Side-chain preferences of a nanobody modelled against KdpE

The binder covers a surface of helices and adjoining loops, where a cluster of aromatic side chains lies among polar and charged ones. This surface belongs to KdpE, an OmpR-family response regulator of the KDP operon from Actinomycetes, and the sequence used may represent a single domain. All structures and binding outcomes described here are computed predictions, and none comes from an experiment.

Target sequence: MGDLVIDLARKRVAREGTDVRLTPTEWAFLELLARNAGRLVTREQVLREVWGPGYEHESHYLRVYAAQLRRKLEADPARPRHLLTTSGLGYTLEP

Starting nanobody: DVQLQASGGGSVQAGGSLRLSCVASQNISDDYLQGWYRQVPGSQRERVALILADYTSYAGSVEGRFTISRDNAKNSIYLQMNNLKPEDSAVYYCRAEDYGDYWGQGTQVTVSS

Folding the sequences together gives this model.
Amino acid sequence: MGDLVIDLARKRVAREGTDVRLTPTEWAFLELLARNAGRLVTREQVLREVWGPGYEHESHYLRVYAAQLRRKLEADPARPRHLLTTSGLGYTLEP
Amino acid sequence: DVQLQASGGGSVQAGGSLRLSCVASQNISDDYLQGWYRQVPGSQRERVALILADYTSYAGSVEGRFTISRDNAKNSIYLQMNNLKPEDSAVYYCRAEDYGDYWGQGTQVTVSS
């Protein structure tokens, strides 16, 4: 990913050479998408994997955390190039 | 490190109301998850109500009766509990998560028939 470097082993992410601090929940969300890079991860899967069982219907939380990640990681959060939403379905991380 | 202090519990008759408060020792952005859980002895803690930014969610058993709110100026969240039922009796815990995961000490709610 040109301007975005994700190091899963060290649990770090950098944008244009500068490390970006994430909360544990923000990291867990990004990590799940990065392990499935290029593929759709459904809203239910993200909620289950990041927050655990019983949260599968809390889709508003995904919108807030996706916005937080975009503000930290995208050059233009309003026009994301990496963290993409497929409306009604889920999220994809594009390299 | 953030400390959470829960208060407002007590004893009421069924049909009554209580308002719980949870004060954080320092500011927690409203972009991070906060909420209320409850536990009866011998059971796991269960989610009651969550708040994140302007979004709220509730367990089905309390929806329409409980309202979670936040006052950022006071570093506090609240749970307004109306039309209380005996099955609402539990210890209520507040929770907040940012770079850490914080829990209050609990406040007892007892609803008698």
């Amino acid at each position: 990913m040109g301007d975005l470097v994700i190091d899963l082993a060290r649990k770090r992410v950098a944008r244009e050479g500068t490390d970006v601090r994430l909360t544990p929940t923000e990291w867990a969300f990004l990590e799940l998408l990065a392990r499935n890079a290029g593929r759709l991860v459904t809203r239910e899967q993200v909620l289950r994997e990041v927050w655990g069982p019983g949260y599968e219907h809390e889709s508003h939380y995904l919108r807030v955390y996706a916005a937080q990640l975009r503000r930290k990681l995208e050059a233009d959060p309003a026009r994301p190039r990496h963290l993409l939403t497929t409306s009604g379905l889920g999220y994809t991380l594009e390299p | 490190d953030v400390q959470l202090q829960a208060s407002g519990g007590g004893s009421v008759q069924a049909g009554g109301s209580l308002r719980l408060s949870c004060v954080a020792s320092q500011n927690i952005s409203d972009d991070y998850l906060q909420g209320w859980y409850r536990q009866v002895p011998g059971s796991q803690r269960e989610r009651v109500a969550l708040i994140l930014a302007d979004y709220t969610s509730y367990a089905g058993s309390v929806e329409g009766r409980f309202t979670i709110s936040r006052d950022n100026a006071k570093n506090s969240i609240y749970l307004q509990m109306n039309n209380l039922k005996p099955e609402d009796s539990a210890v209520y815990y507040c929770r907040a998560e940012d770079y850490g995961d914080y829990w209050g000490q609990g406040t007892q709610v007892t609803v008698s028939s």

Residues are numbered sequentially along each chain, without an antibody numbering scheme. In the starting model, binder L50, L52, Y55 and S57 in CDR2 cover target E58, H60, Y61, V64 and Y65. Binder Y32 in CDR1 rests on target T23. In CDR3, E97 hydrogen-bonds to target T25, and Y99 lies along target R21, L22 and T23. Each round alters the running best and is compared with it.

Round 1 makes L33W/L50E, and predicted binding is stronger. In CDR1, L33 only grazes target W51, Y61 and Y65, whereas the larger W33 settles against W51 and Y61. In CDR2, E50 trades leucine's packing on target Y61 for hydrogen bonds to target Y55 and Y61, and also lies against the former. Framework R47 gains a hydrogen bond to the backbone of target G54, while binder S57 loses its bond to target Y61. An indole plausibly suits the aromatic rings and a carboxylate the tyrosine hydroxyls, though their contributions are not separated here. Both substitutions are carried forward.

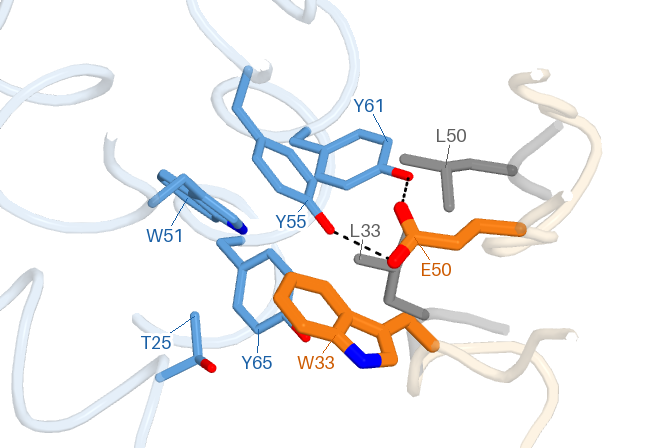
L33W/L50E is shown with old side chains in gray, new ones in orange, and target T25, W51, Y55, Y61 and Y65 in blue. These views use one predicted model apiece and draw its polar contacts as dashes; the text counts only contacts that most of the models share.

Round 2 tries E50Y, which is expected to hurt greatly. The variant cannot be placed reliably on the target, so its new contacts are unknown. Tyrosine is bulkier and uncharged, and probably cannot reproduce the glutamate's hydrogen bonds to target Y55 and Y61. E50 stays.

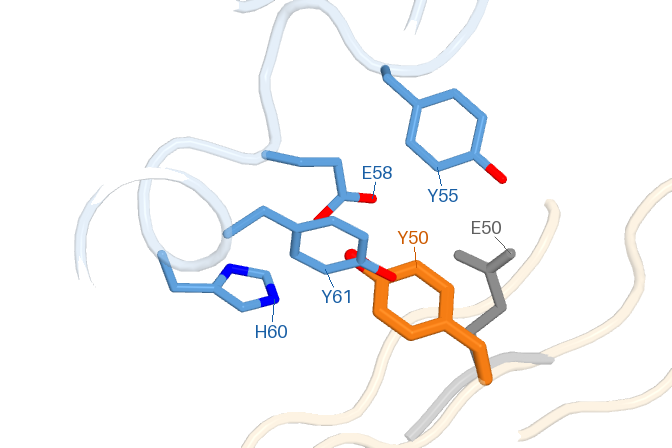
E50Y is overlaid on the earlier design's pose, beside target Y55, E58, H60 and Y61.

With S57T/Y99F in round 3, predicted binding is much weaker. In the running best, S57 hydrogen-bonds to target E58 and Y99 to target K72. Threonine adds a branching methyl group and phenylalanine removes a hydroxyl, but no dependable complex emerges to show which matters. Neither is kept.

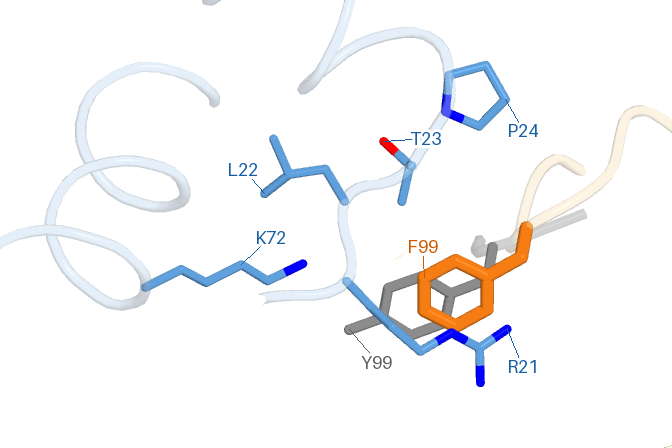
Y99F is shown with target R21, L22, T23, P24 and K72.

Round 4 combines Y32D/S57A and sharply weakens predicted binding, leaving the binding mode unresolved. Binder Y32 touches target T23 and hydrogen-bonds to K72, and aspartate puts a short, charged group in its place. Alanine cannot make serine's hydrogen bond to target E58. Either change could be responsible, and the pair is discarded.

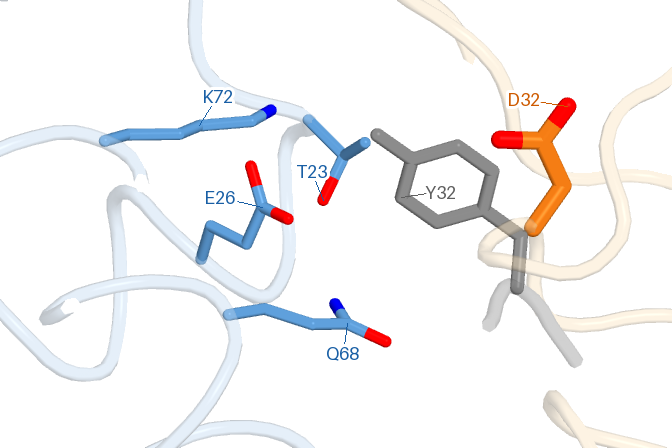
Y32D is shown with target T23, E26, Q68 and K72.

Round 5 introduces D31R, and predicted binding is weaker. D31 in CDR1 forms a salt bridge with target R71. Arginine gains packing and a backbone hydrogen bond with target Q68, but brings its positive charge close to R71, and binder S57 loses its bond to target E58. Replacing attraction with repulsion probably outweighs the new contacts, and D31 is retained.

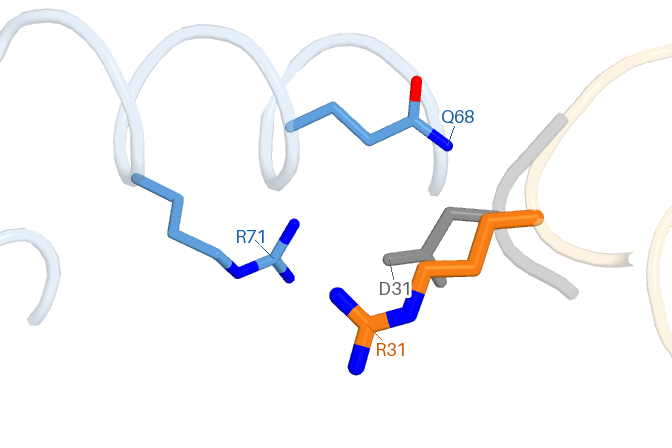
D31R is shown beside target Q68 and R71.

In round 6, L52S is expected to hurt severely. Binder L52 sits against Y61, V64 and Y65, a largely hydrophobic patch on a target helix. The variant has no trustworthy placement, but a small polar serine would presumably leave that patch poorly covered. The running best is unchanged.

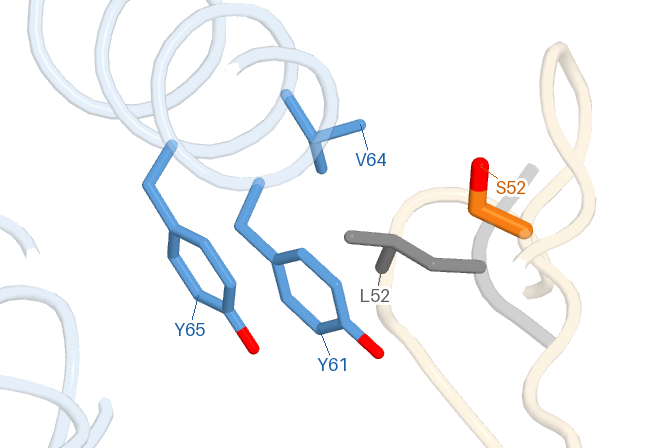
L52S is shown with target Y61, V64 and Y65.

Round 7 tests L52Y, and predicted binding is again far weaker, with no settled complex. Tyrosine offers ample surface for target Y61, V64 and Y65, so the result suggests that shape also matters: a long, rigid ring may not fit where a branched aliphatic chain does. Leucine remains.

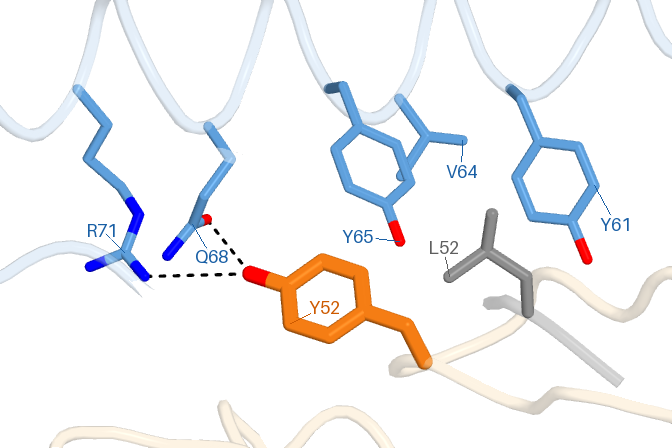
L52Y is shown with target Y61, V64, Y65, Q68 and R71.

Round 8 pairs Y32S/E50L, giving much weaker predicted binding and an uncertain orientation. Serine removes the ring that meets target T23, while leucine cannot hydrogen-bond to target Y55 and Y61. The latter loss would agree with round 2, although this pair cannot establish it as the cause. Both are dropped.

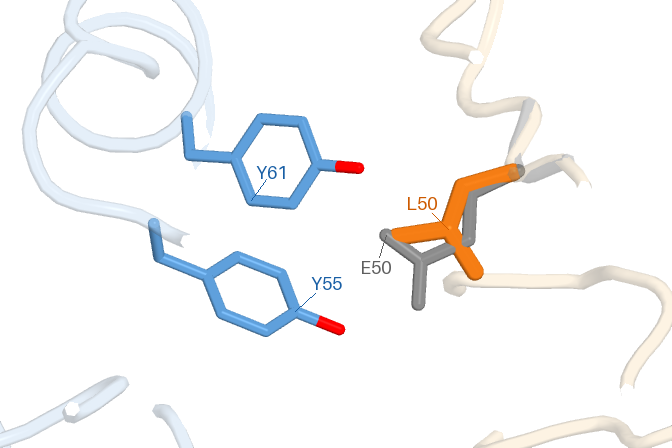
E50L is overlaid on the earlier design's pose, beside target Y55 and Y61.

D98G/Y99F, in round 9, is expected to hurt badly. In CDR3, D98 only brushes target T23 and P24, while Y99 covers target R21 to T23 and bonds to K72. Glycine may loosen the binder's loop, or the missing tyrosine hydroxyl may matter. No reliable model distinguishes these possibilities, and the pair is set aside.

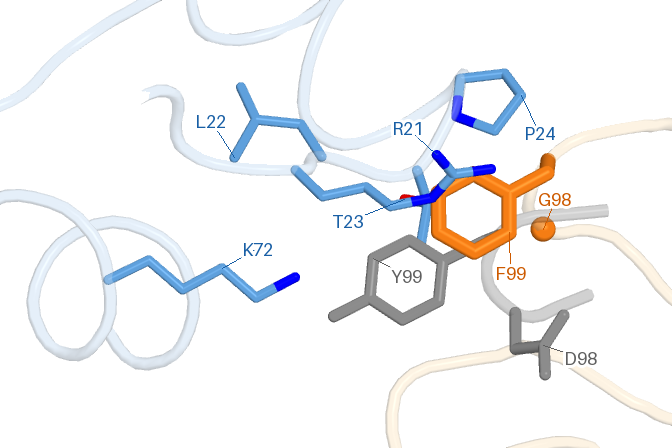
D98G/Y99F is shown with target R21, L22, T23, P24 and K72.

Round 10 makes L52G, and predicted binding is far weaker. Glycine leaves no side chain to meet target Y61, V64 and Y65, and the variant finds no convincing position. Together with serine and tyrosine, it suggests that this patch favors a medium-sized hydrophobic group. L52 is kept.

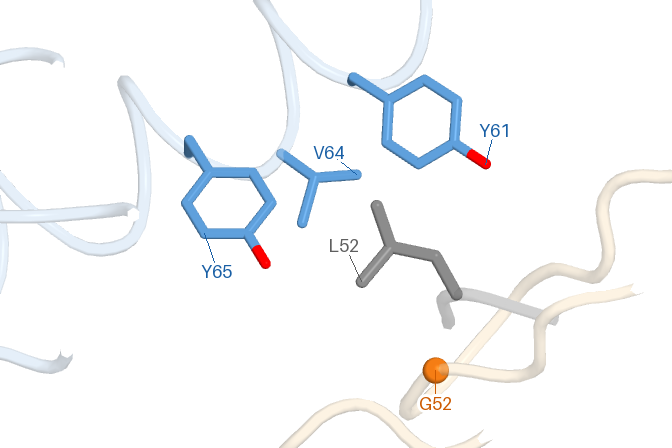
L52G is shown with target Y61, V64 and Y65.

Round 11 tries D101L, which is expected to help. D101 in CDR3 has no persistent contact with the target, whereas leucine rests against target P24. Binder E97 also gains packing and a hydrogen bond with target T23. The benefit plausibly comes from giving the nonpolar proline ring a nonpolar partner. Binder Y99 loses its hydrogen bond to target K72, so that bond appears dispensable here. L101 joins the running best.

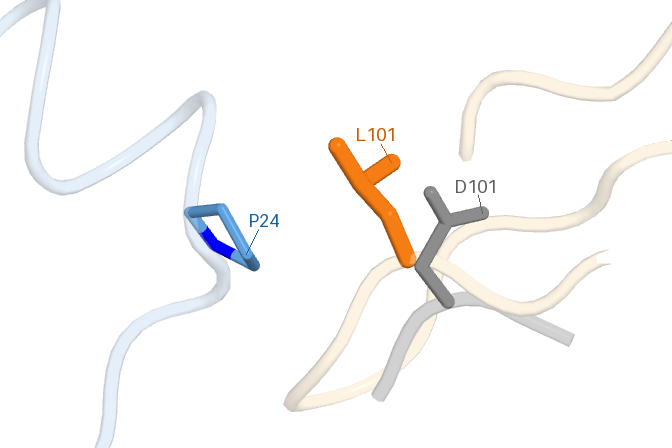
D101L is shown beside target P24.

In round 12, D98Q makes predicted binding much weaker, and no reliable complex is obtained. The marginal contacts of D98 with target T23 and P24 do not explain so large an effect. Aspartate may instead support the shape of CDR3, which would also fit round 9, and it stays in place.

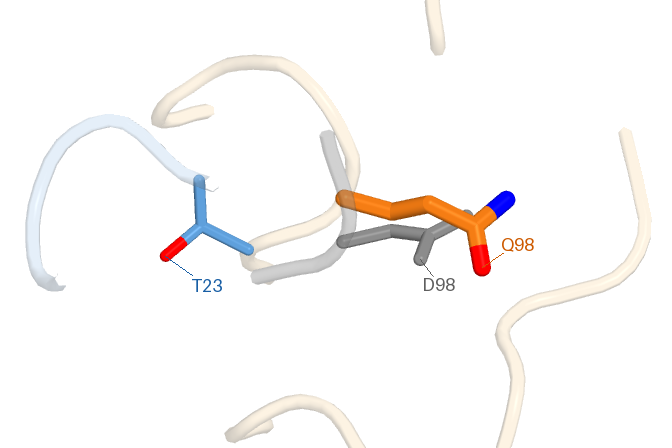
D98Q is shown beside target T23.

Round 13 applies D31Y/E50L, a pair expected to hurt considerably. Y31 lies against target V64 and Q68 but gives up the salt bridge to R71. L50 still touches target Y55, without the hydrogen bonds to it and to Y61. Binder W33 loses its packing on those tyrosines, and binder Y32 loses a contact with target Q68. New hydrogen bonds form from binder W33, R47 and S57 to target T25, Y55 and Y61, respectively, but apparently do not compensate. Neither substitution is adopted.

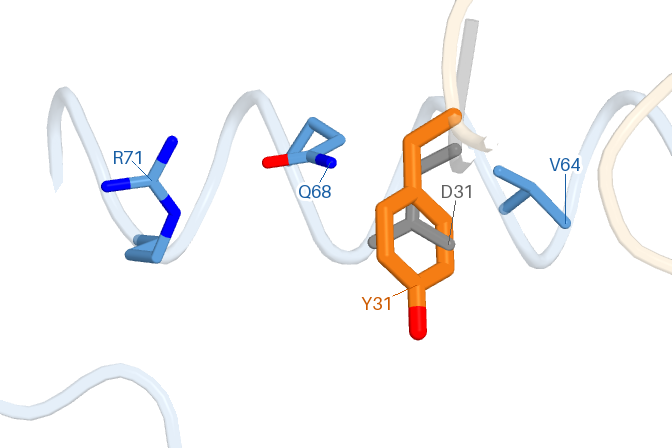
D31Y is shown with target V64, Q68 and R71.

With Y32D/Y55R in round 14, predicted binding is far weaker and the placement is uncertain. The binder's own Y55 hydrogen-bonds to target E58 and lies against H60 and Y61, packing that a flexible arginine may not reproduce. Y32D meanwhile replaces a ring touching target T23, Q68 and K72 with a negative charge. The effects cannot be separated, and the running best stands.

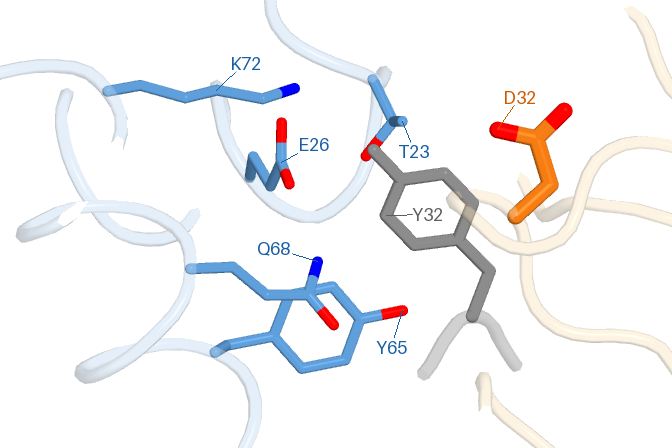
Y32D is shown with target T23, E26, Y65, Q68 and K72.

Round 15 tests W33Y, which greatly weakens predicted binding. W33 contacts target W51, Y55 and Y61 and makes a backbone hydrogen bond with Y65. Tyrosine packs only against W51 and Y65, and binder E97 loses its hydrogen bond to target T23. The broad indole seems to span this aromatic cluster better than a single ring can, and W33 is retained.

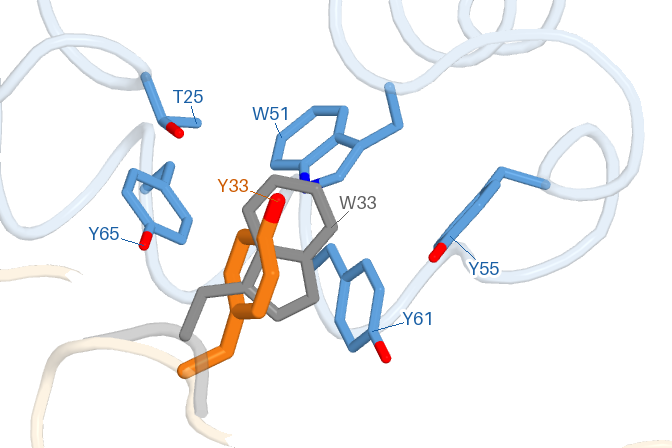
W33Y is shown with target T25, W51, Y55, Y61 and Y65.

Round 16 makes E50L alone, and it is expected to hurt greatly. Restoring the starting leucine removes the group that hydrogen-bonds to target Y55 and Y61, and leaves no well-defined complex. This supports a polar role for E50, which is kept, and suggests that E50L could account for the losses in rounds 8 and 13.

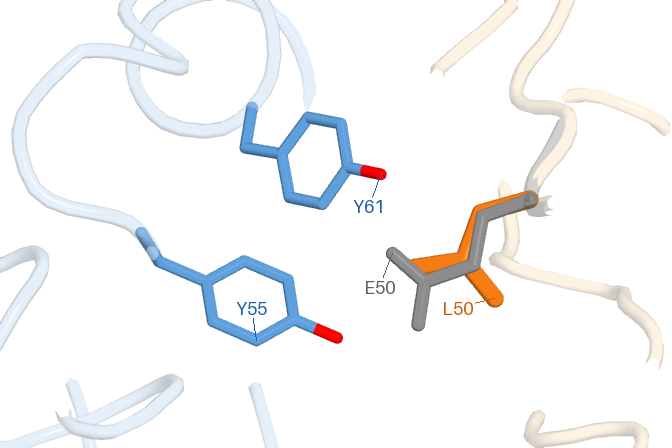
E50L is superimposed on the earlier design's pose, with target Y55 and Y61.

Round 17 introduces Y32N, and predicted binding is stronger. Y32 touches target T23 and Q68 and hydrogen-bonds to K72, while asparagine makes no lasting target contact, so the contacts do not explain the gain. A smaller neutral residue might let CDR1 settle more favorably. The result also cautions against blaming rounds 4, 8 and 14 on the loss of this ring. N32 is carried forward.

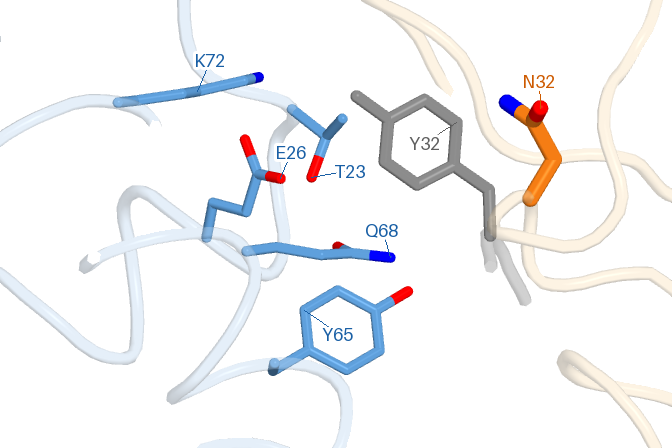
Y32N is shown with target T23, E26, Y65, Q68 and K72.

The best design overall carries Y32N/L33W/L50E/D101L. Its predicted binding is much stronger than that of the starting nanobody, although confidence in the modelled interface is only moderate.

Final sequence: DVQLQASGGGSVQAGGSLRLSCVASQNISDDNWQGWYRQVPGSQRERVAEILADYTSYAGSVEGRFTISRDNAKNSIYLQMNNLKPEDSAVYYCRAEDYGLYWGQGTQVTVSS

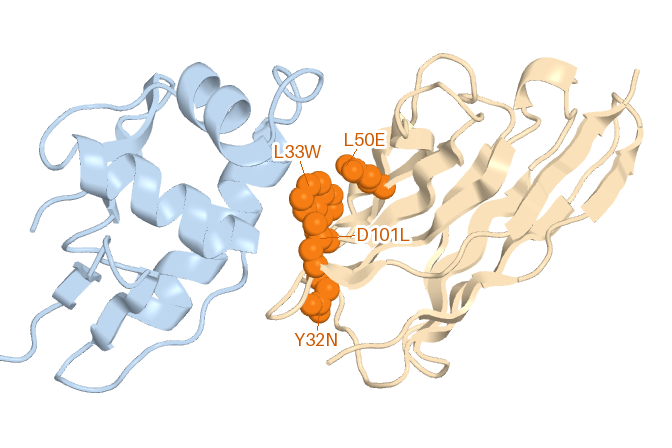
The whole final complex is shown with the target in pale blue, the binder in pale orange, and side chains that differ from the start as orange spheres.

The predictions favor a binder built around the target's aromatic cluster. They prefer tryptophan at binder position 33 across target W51, Y55 and Y61, glutamate at 50 to accept hydrogen bonds from those tyrosines, and leucine at 52 against target Y61, V64 and Y65. Around this core, they favor aspartate at binder position 31 opposite target R71, and a nonpolar leucine at 101, which meets target P24 when introduced. Asparagine at 32 and aspartate at 98 are also preferred, for reasons the contacts do not reveal.

In the final model, binder R47, Y55 and S57 make polar contacts with target E58, binder E97 hydrogen-bonds to target T25 and Y65, and binder Y99 covers target R21 to T23, though none of these binder residues is varied alone. The changes the predictions advise against in the binder are a positive charge at 31, a smaller ring at 33, leucine or tyrosine at 50, a tiny or bulky aromatic residue at 52, and replacing D98 simply because it makes little contact.